# Mutating a nanobody against a non-heme iron oxygenase ferredoxin subunit

Target, a ferredoxin subunit from Pseudomonadota: MVETAVLCPVADIPEGEIRAEFLPNGTVIALYKVDGDIYATEDTCTHGAASLSEDGTLKGKVVECSWHNGCFDITTGEACASPCSEALRTYPVKIVGGIINVEYEGS

Starting nanobody (VHH): DVQLVESGGGLVQPGGSLRLSCAASGRTLSSIIMGWFRQAPGKEREFVVAILRRGPARDAVSLEGRFTISRDNAKNTVYLQINSLRPEDTAVYYCASSSRRRSRNYIPEETYDYWGQGTLVTVSS

Modelled complex:
Amino acid sequence: MVETAVLCPVADIPEGEIRAEFLPNGTVIALYKVDGDIYATEDTCTHGAASLSEDGTLKGKVVECSWHNGCFDITTGEACASPCSEALRTYPVKIVGGIINVEYEGS
Amino acid sequence: DVQLVESGGGLVQPGGSLRLSCAASGRTLSSIIMGWFRQAPGKEREFVVAILRRGPARDAVSLEGRFTISRDNAKNTVYLQINSLRPEDTAVYYCASSSRRRSRNYIPEETYDYWGQGTLVTVSS
Repeated sequence: MVETAVLCPVADIPEGEIRAEFLPNGTVIALYKVDGDIYATEDTCTHGAASLSEDGTLKGKVVECSWHNGCFDITTGEACASPCSEALRTYPVKIVGGIINVEYEGS
Repeated sequence: DVQLVESGGGLVQPGGSLRLSCAASGRTLSSIIMGWFRQAPGKEREFVVAILRRGPARDAVSLEGRFTISRDNAKNTVYLQINSLRPEDTAVYYCASSSRRRSRNYIPEETYDYWGQGTLVTVSS
């Protein structure tokens, strides 16, 4: 079942920052603010299990994993190059009254 | 390896409060998520709350916000403030840590690599 998580104000996230959030189902996601827009992916790098919010570097709409040179497009989750092959899961984001909402699968 | 030691358990009256501590040692920089579980007599161990290294936390919905986790990274210690205690909160409380392994869902016990020995909280009925 698709559910919606109400997270935080857009204004609380500085431009270019990666912020972690828990979804109610226990999943950890990364939020990205780029040119005022918010994107969401799973927080765990599929290449090497590093935390993107803790150890990732955001360059434009590409997040780089610090552990294994993984890189991913934050809008699609797709890996940029070998050796990364497994995409990141992405989550739809909606801004409602200035508050970030994320859609996810519940139970 | 990470070693976890809980403290702060004890006997408390209903409506009371306790603050549990979980001191971590060893390779603590590898611990990305720390959490608390509890096991009441005759029951399975259940998720209570988790916290990320940089602060976001999520508790079990059934706890109604009575439990608050905090983290002092300089001391490698996580605290669990438990308020408005009820007899059904009587349990052994366990601290747990998840390393830089592939993170999936932080509610199941199998996500956590390291565990403390537990601290007993008894709420008199």

The site centers on target strands A20–L23 and G26–V28 and the loop between them. It extends over loop residues D43–T46 and A49–S51 to helical S53 and E54. The starting binder engages it through CDR2 and CDR3.

All structures and changes in binding here are computed, not measured. Numbering is sequential along each chain and follows no antibody scheme. Mutations are always in the binder, and each variant is built on the parent, the best design so far.

## 1. I32Y+S98L

I32 in CDR1 only grazes target S51, and S98 in CDR3 has no stable contact. In terms of predicted binding, I32Y+S98L is a large improvement over the starting design and becomes the parent.

Y32 lies against target V28, S51 and E54 and hydrogen-bonds to D43, while L98 stays out of contact. Tyrosine's longer reach and polar tip probably suit this mixed surface, though an indirect contribution from L98 remains possible.

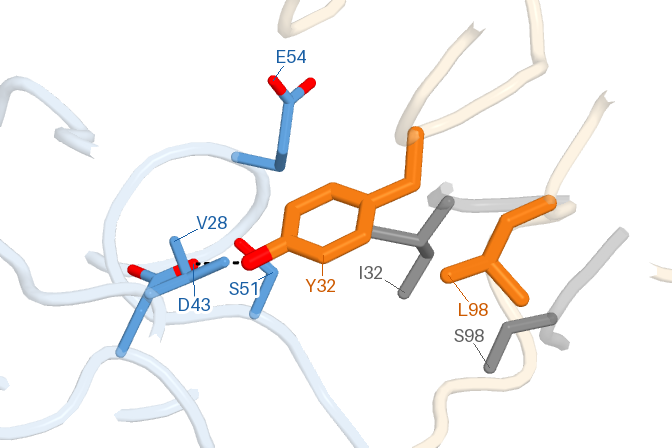
I32Y+S98L with target V28, D43, S51 and E54; close-ups show old side chains in gray, new ones in orange and target residues in blue. Each close-up shows one of several predicted models, with close polar atoms joined by dashes; the text follows the consensus of the predictions, so the two can differ.

## 2. R53K+A57P

In CDR2, R53 forms a salt bridge with target E54, and A57 brushes target F22. Carrying R53K+A57P, the binder forms a predicted interaction weaker than the parent's.

K53 keeps the bridge, and P57 has no lasting contact. Binder S103 gains a backbone hydrogen bond to target T44, but the bond from Y32 to target D43 and the contact of P56 with target E21 disappear. Proline may bend CDR2 unfavorably.

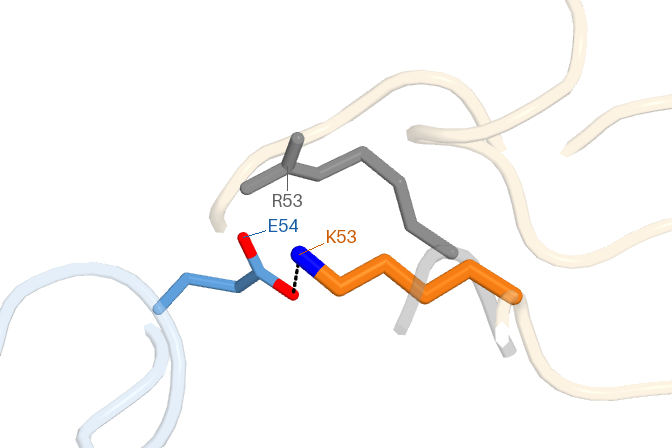
R53K with target E54.

## 3. I33K+N105H

I33 in CDR1 rests on target F22, and N105 in CDR3 on target G26. Following I33K+N105H, the binder is predicted to bind much more weakly.

No reliable bound arrangement emerges, so new contacts cannot be assigned. Burying a lysine charge against phenylalanine could be costly, but histidine may also fit poorly.

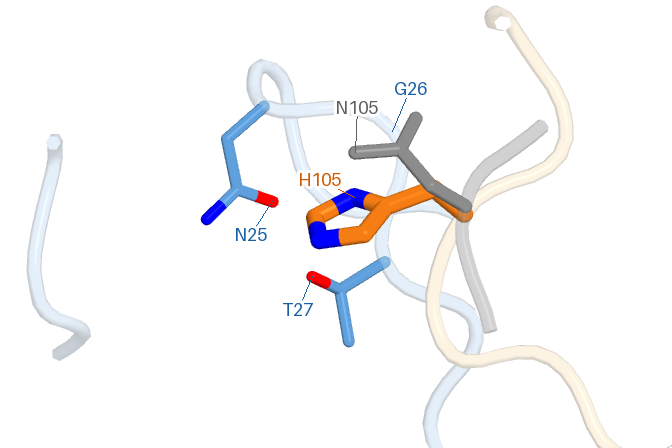
N105H with target N25, G26 and T27.

## 4. L52N+R102K

L52 in CDR2 covers target A20, E21, F22 and V28, while R102 in CDR3 touches target A49. In this model, L52N+R102K appears to leave the binder worse at binding.

N52 retains only F22, and K102 finds no steady partner. A polar amide is probably a poor substitute for leucine on this largely nonpolar patch, although either mutation could be responsible.

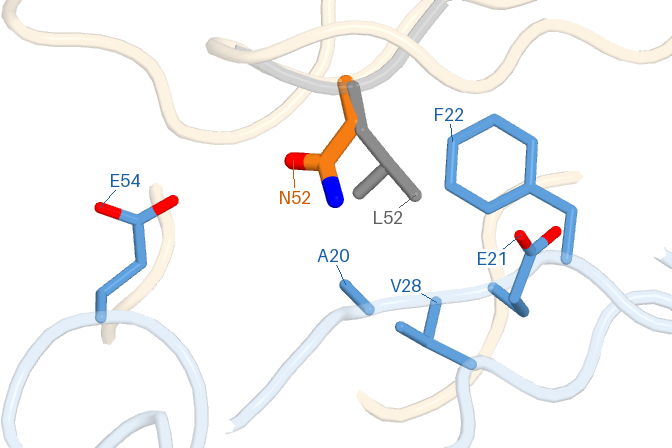
L52N with target A20, E21, F22, V28 and E54.

## 5. P56L+R102S

P56 in CDR2 sits against target E21, and R102 against target A49. For predicted binding, P56L+R102S is a step backward from the parent.

L56 spreads over target A20, E21 and F22, S102 only skims T44, and binder R54 gains a hydrogen bond to the target E54 backbone. However, binder I33, L52 and R58 lose contact with target F22, A20 and P24, respectively. Leucine may win its contacts at its neighbors' expense.

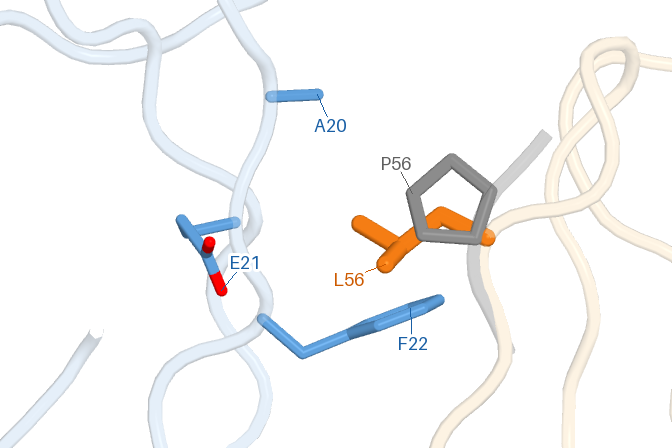
P56L with target A20, E21 and F22, the old binder laid onto the new pose.

## 6. A50Y+L52T

Binder A50 in CDR2 meets target F22, and L52 spans target A20–F22 and V28. With A50Y+L52T, the modelled interaction is far weaker than the parent's.

The binder's placement is too uncertain to give contacts. Tyrosine may overfill the space beside F22, while threonine offers less nonpolar surface than leucine.

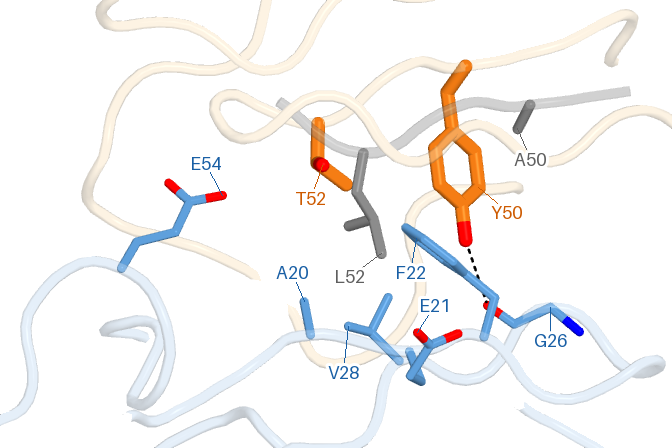
A50Y+L52T with target A20, E21, F22, G26, V28 and E54.

## 7. R104F

R104 in CDR3 makes only glancing contact with target G26 and T27. After R104F, the binder is predicted to bind more strongly, and this variant becomes the parent.

F104 settles against target V28, and binder R102 moves from target A49 to T46. The gain belongs to this lone mutation, probably because an aromatic ring covers valine better than a flexible, charged side chain does.

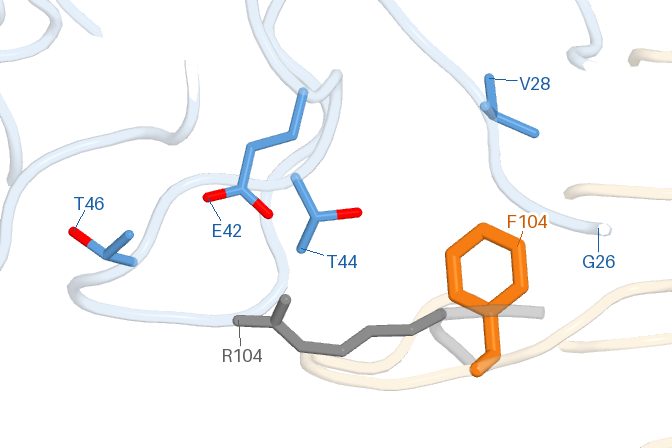
R104F with target G26, V28, E42, T44 and T46.

## 8. L52M+Y106W

L52 now contacts target A20, F22 and V28. Y106 in CDR3 lies along target F22, L23, G26 and T27, hydrogen-bonding to the L23 backbone and pairing its own backbone with G26. In the model, L52M+Y106W appears to make the binder worse at binding.

M52 keeps leucine's partners and adds target E21. W106 keeps the hydrogen bonds and adds others to the G26 and T27 backbone, but no longer nestles against L23. These contacts do not clearly explain the decline.

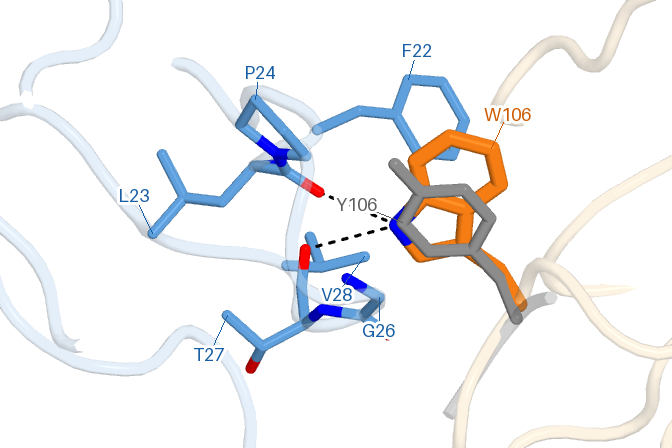
Y106W with target F22, L23, P24, G26, T27 and V28.

## 9. R53Y+R54K

Binder R53 leans on target E54 and forms a salt bridge with it, while binder R54, also in CDR2, hydrogen-bonds to the target S53 backbone. In predicted binding, R53Y+R54K falls behind the parent.

Y53 has no stable contact, K54 hardly reaches target E54, and binder Y32 loses its contact with that glutamate. Removing a charge pair and a hydrogen bond plausibly loosens this edge of the site.

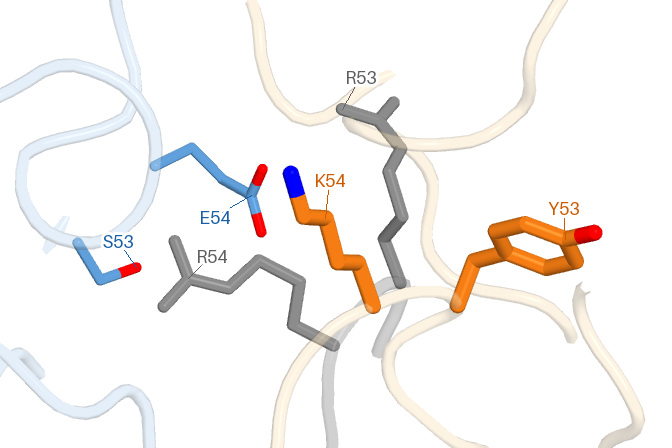
R53Y+R54K with target S53 and E54.

## 10. R54H+R100Q

R54 bonds to the target S53 backbone. R100 in CDR3 touches target S51 and forms salt bridges with target E54 and D55. Carrying R54H+R100Q, the binder makes a weaker computed interaction than the parent.

H54 contacts and hydrogen-bonds to target E54, but Q100 only brushes target A49, A50, E54 and D55. Neutral glutamine cannot form salt bridges, and the histidine bond apparently does not compensate.

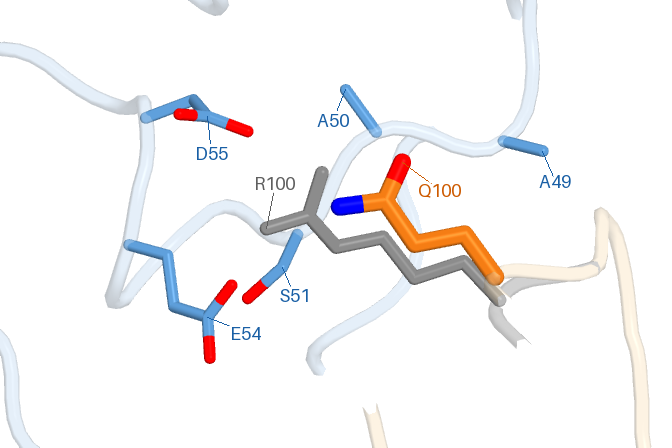
R100Q with target A49, A50, S51, E54 and D55.

## 11. R54K+R100P

The same arginines change, R54 at the target S53 backbone and R100 at target S51, E54 and D55. Following R54K+R100P, the binder is expected to bind more weakly.

P100 just grazes target A49. Binder K54 and R53 both gain hydrogen bonds to target E54 and salt bridges to D55, and P56 reaches target A20. Meanwhile, binder Y32 loses target D43 and E54, and I33 loses target F22. CDR2 seems to take over the acidic patch at a cost to CDR1.

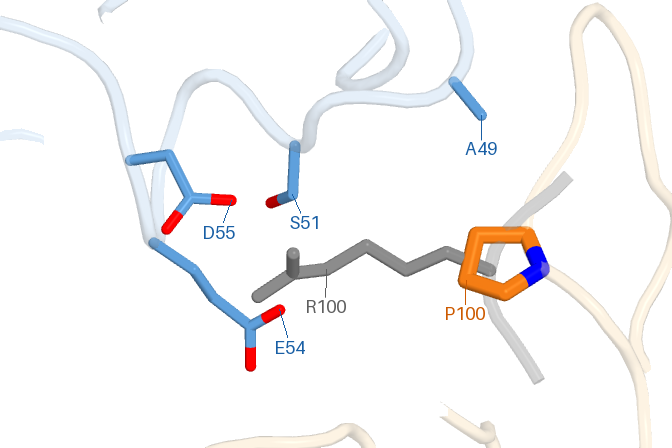
R100P with target A49, S51, E54 and D55.

## 12. P56I+I107S

P56 touches target E21, and I107 in CDR3 touches target G26. In this model, P56I+I107S appears to leave the binder much worse at binding.

The binder shifts on the target. I56 has no persistent contact, S107 hydrogen-bonds to target E86, and binder F47 lands on target F22, P24 and N25. Binder Y32 loses target D43 and E54, and L52 loses target V28. Either mutation could have unsettled the original fit.

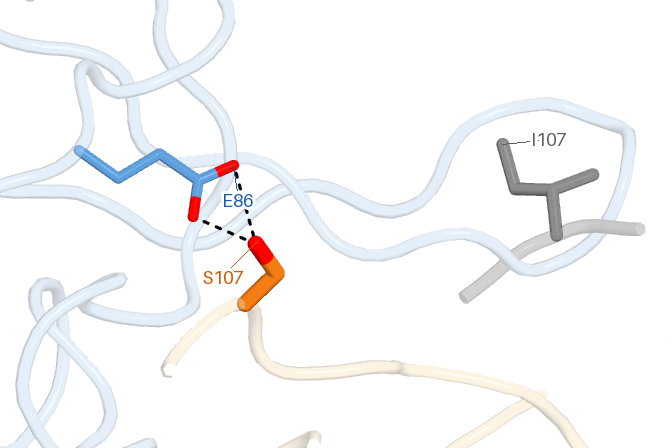
I107S with target E86, the old binder laid onto the new pose.

## 13. P56T+S99V

P56 rests on target E21, while S99 in CDR3 has no steady partner. In terms of predicted binding, P56T+S99V improves on the parent and replaces it.

T56 contacts target E21 and F22 and hydrogen-bonds to the A20 backbone; V99 stays out of contact. Binder Y32 trades target E54 for V28, which L52 releases. A small hydroxyl-bearing residue may suit this strand, offering a bond that leucine and isoleucine side chains cannot make, though V99 could also contribute.

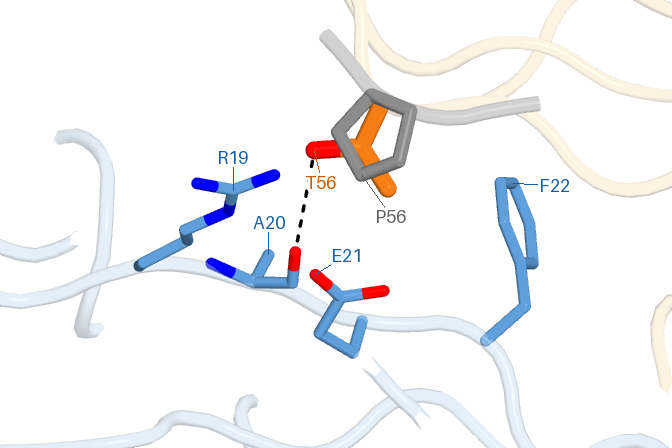
P56T with target R19, A20, E21 and F22.

## 14. A57T

A57 only brushes target F22. With A57T, the binder's predicted interaction is far weaker than the parent's.

T57 touches F22 just as lightly. Binder I33 loses target F22, Y32 moves from target V28 to E54, and L52 regains V28. These modest changes do not explain the size of the drop. Together with the proline variant, the result suggests that position 57 helps shape CDR2.

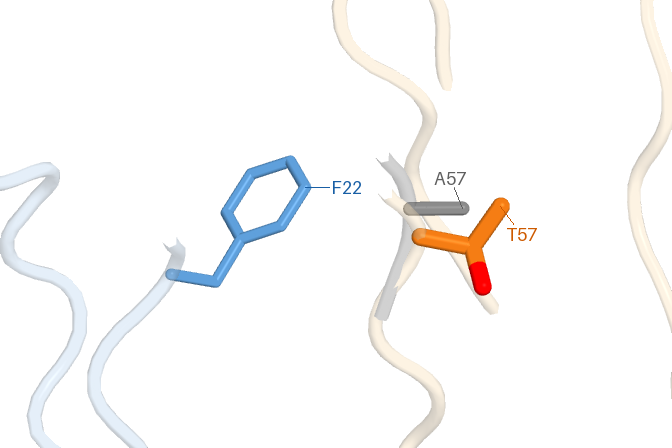
A57T with target F22.

## 15. A50K+Y106R

Binder A50 and Y106 both meet target F22. Y106 also lines target L23, G26 and T27 and hydrogen-bonds to the L23 and G26 backbone. After A50K+Y106R, the binder is predicted to bind far more weakly.

The model finds no dependable placement. Long, charged side chains probably suit the nonpolar surroundings of F22 poorly. As with tyrosine at position 50, crowding may also contribute.

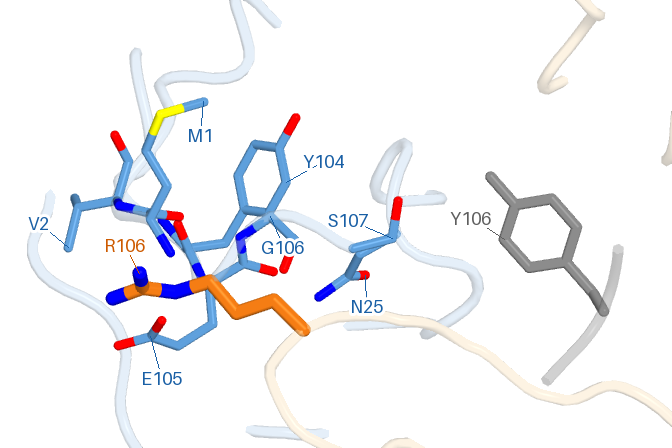
Y106R with target M1, V2, N25 and Y104–S107, the variant laid onto the earlier design's pose.

## 16. A57T+R100V

A57 grazes target F22, and R100 forms a salt bridge with target E54. In the model, A57T+R100V appears to leave the binder much worse at binding.

T57 still only skims F22, V100 contacts target A49 without the bridge, and binder Y32 loses target V28. Because A57T alone gives a large predicted drop, the cost of valine is unclear.

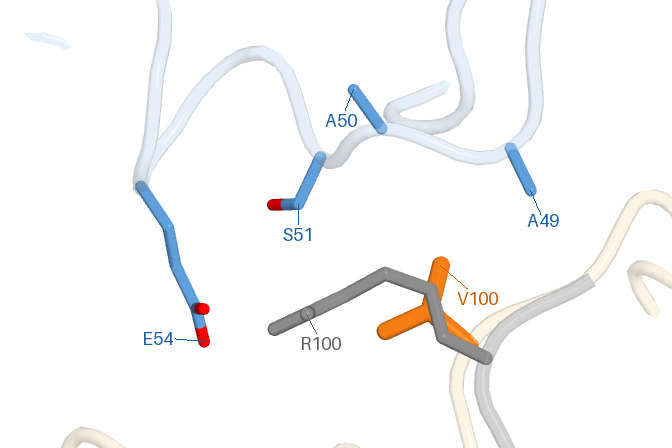
R100V with target A49, A50, S51 and E54.

## The resulting design

Variant 13 is the best overall, carrying I32Y+P56T+S98L+S99V+R104F. It is predicted to bind far better than the starting nanobody, with a confidently modelled interface.

Final sequence: DVQLVESGGGLVQPGGSLRLSCAASGRTLSSYIMGWFRQAPGKEREFVVAILRRGTARDAVSLEGRFTISRDNAKNTVYLQINSLRPEDTAVYYCASLVRRRSFNYIPEETYDYWGQGTLVTVSS

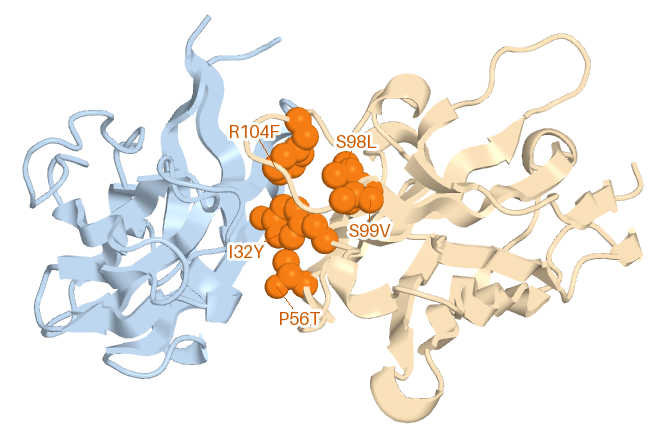
The whole final complex, with the target in pale blue, the binder in pale orange and side chains that differ from the start as orange spheres.

## What the predictions favor

The predictions favor nonpolar cover around target F22 and V28. Binder I33, A50, L52, T56, R58 and Y106 surround F22, while aromatic Y32 and F104 cover V28. R104F is the only gain isolated to one mutation.

They also favor well-placed hydrogen bonds. Binder Y32 reaches target D43, and T56, R58, N105 and Y106 bond to the target backbone at A20, F22, N25 and L23/G26, respectively. Binder I107 adds contact at target G26, and R102 at T46.

Near target S53 and E54, the favored design keeps arginines at binder positions 53, 54 and 100. Every variant replacing one fares worse in the model, although each carries a second mutation.

The clearest change to avoid is threonine in place of binder A57. Paired mutations also argue, less directly, against bulk at binder position 50, polar residues at 52, large aliphatic residues at 56 and added charge against target F22. Extra contacts at one position are no guarantee of a predicted gain, particularly when neighboring residues lose theirs.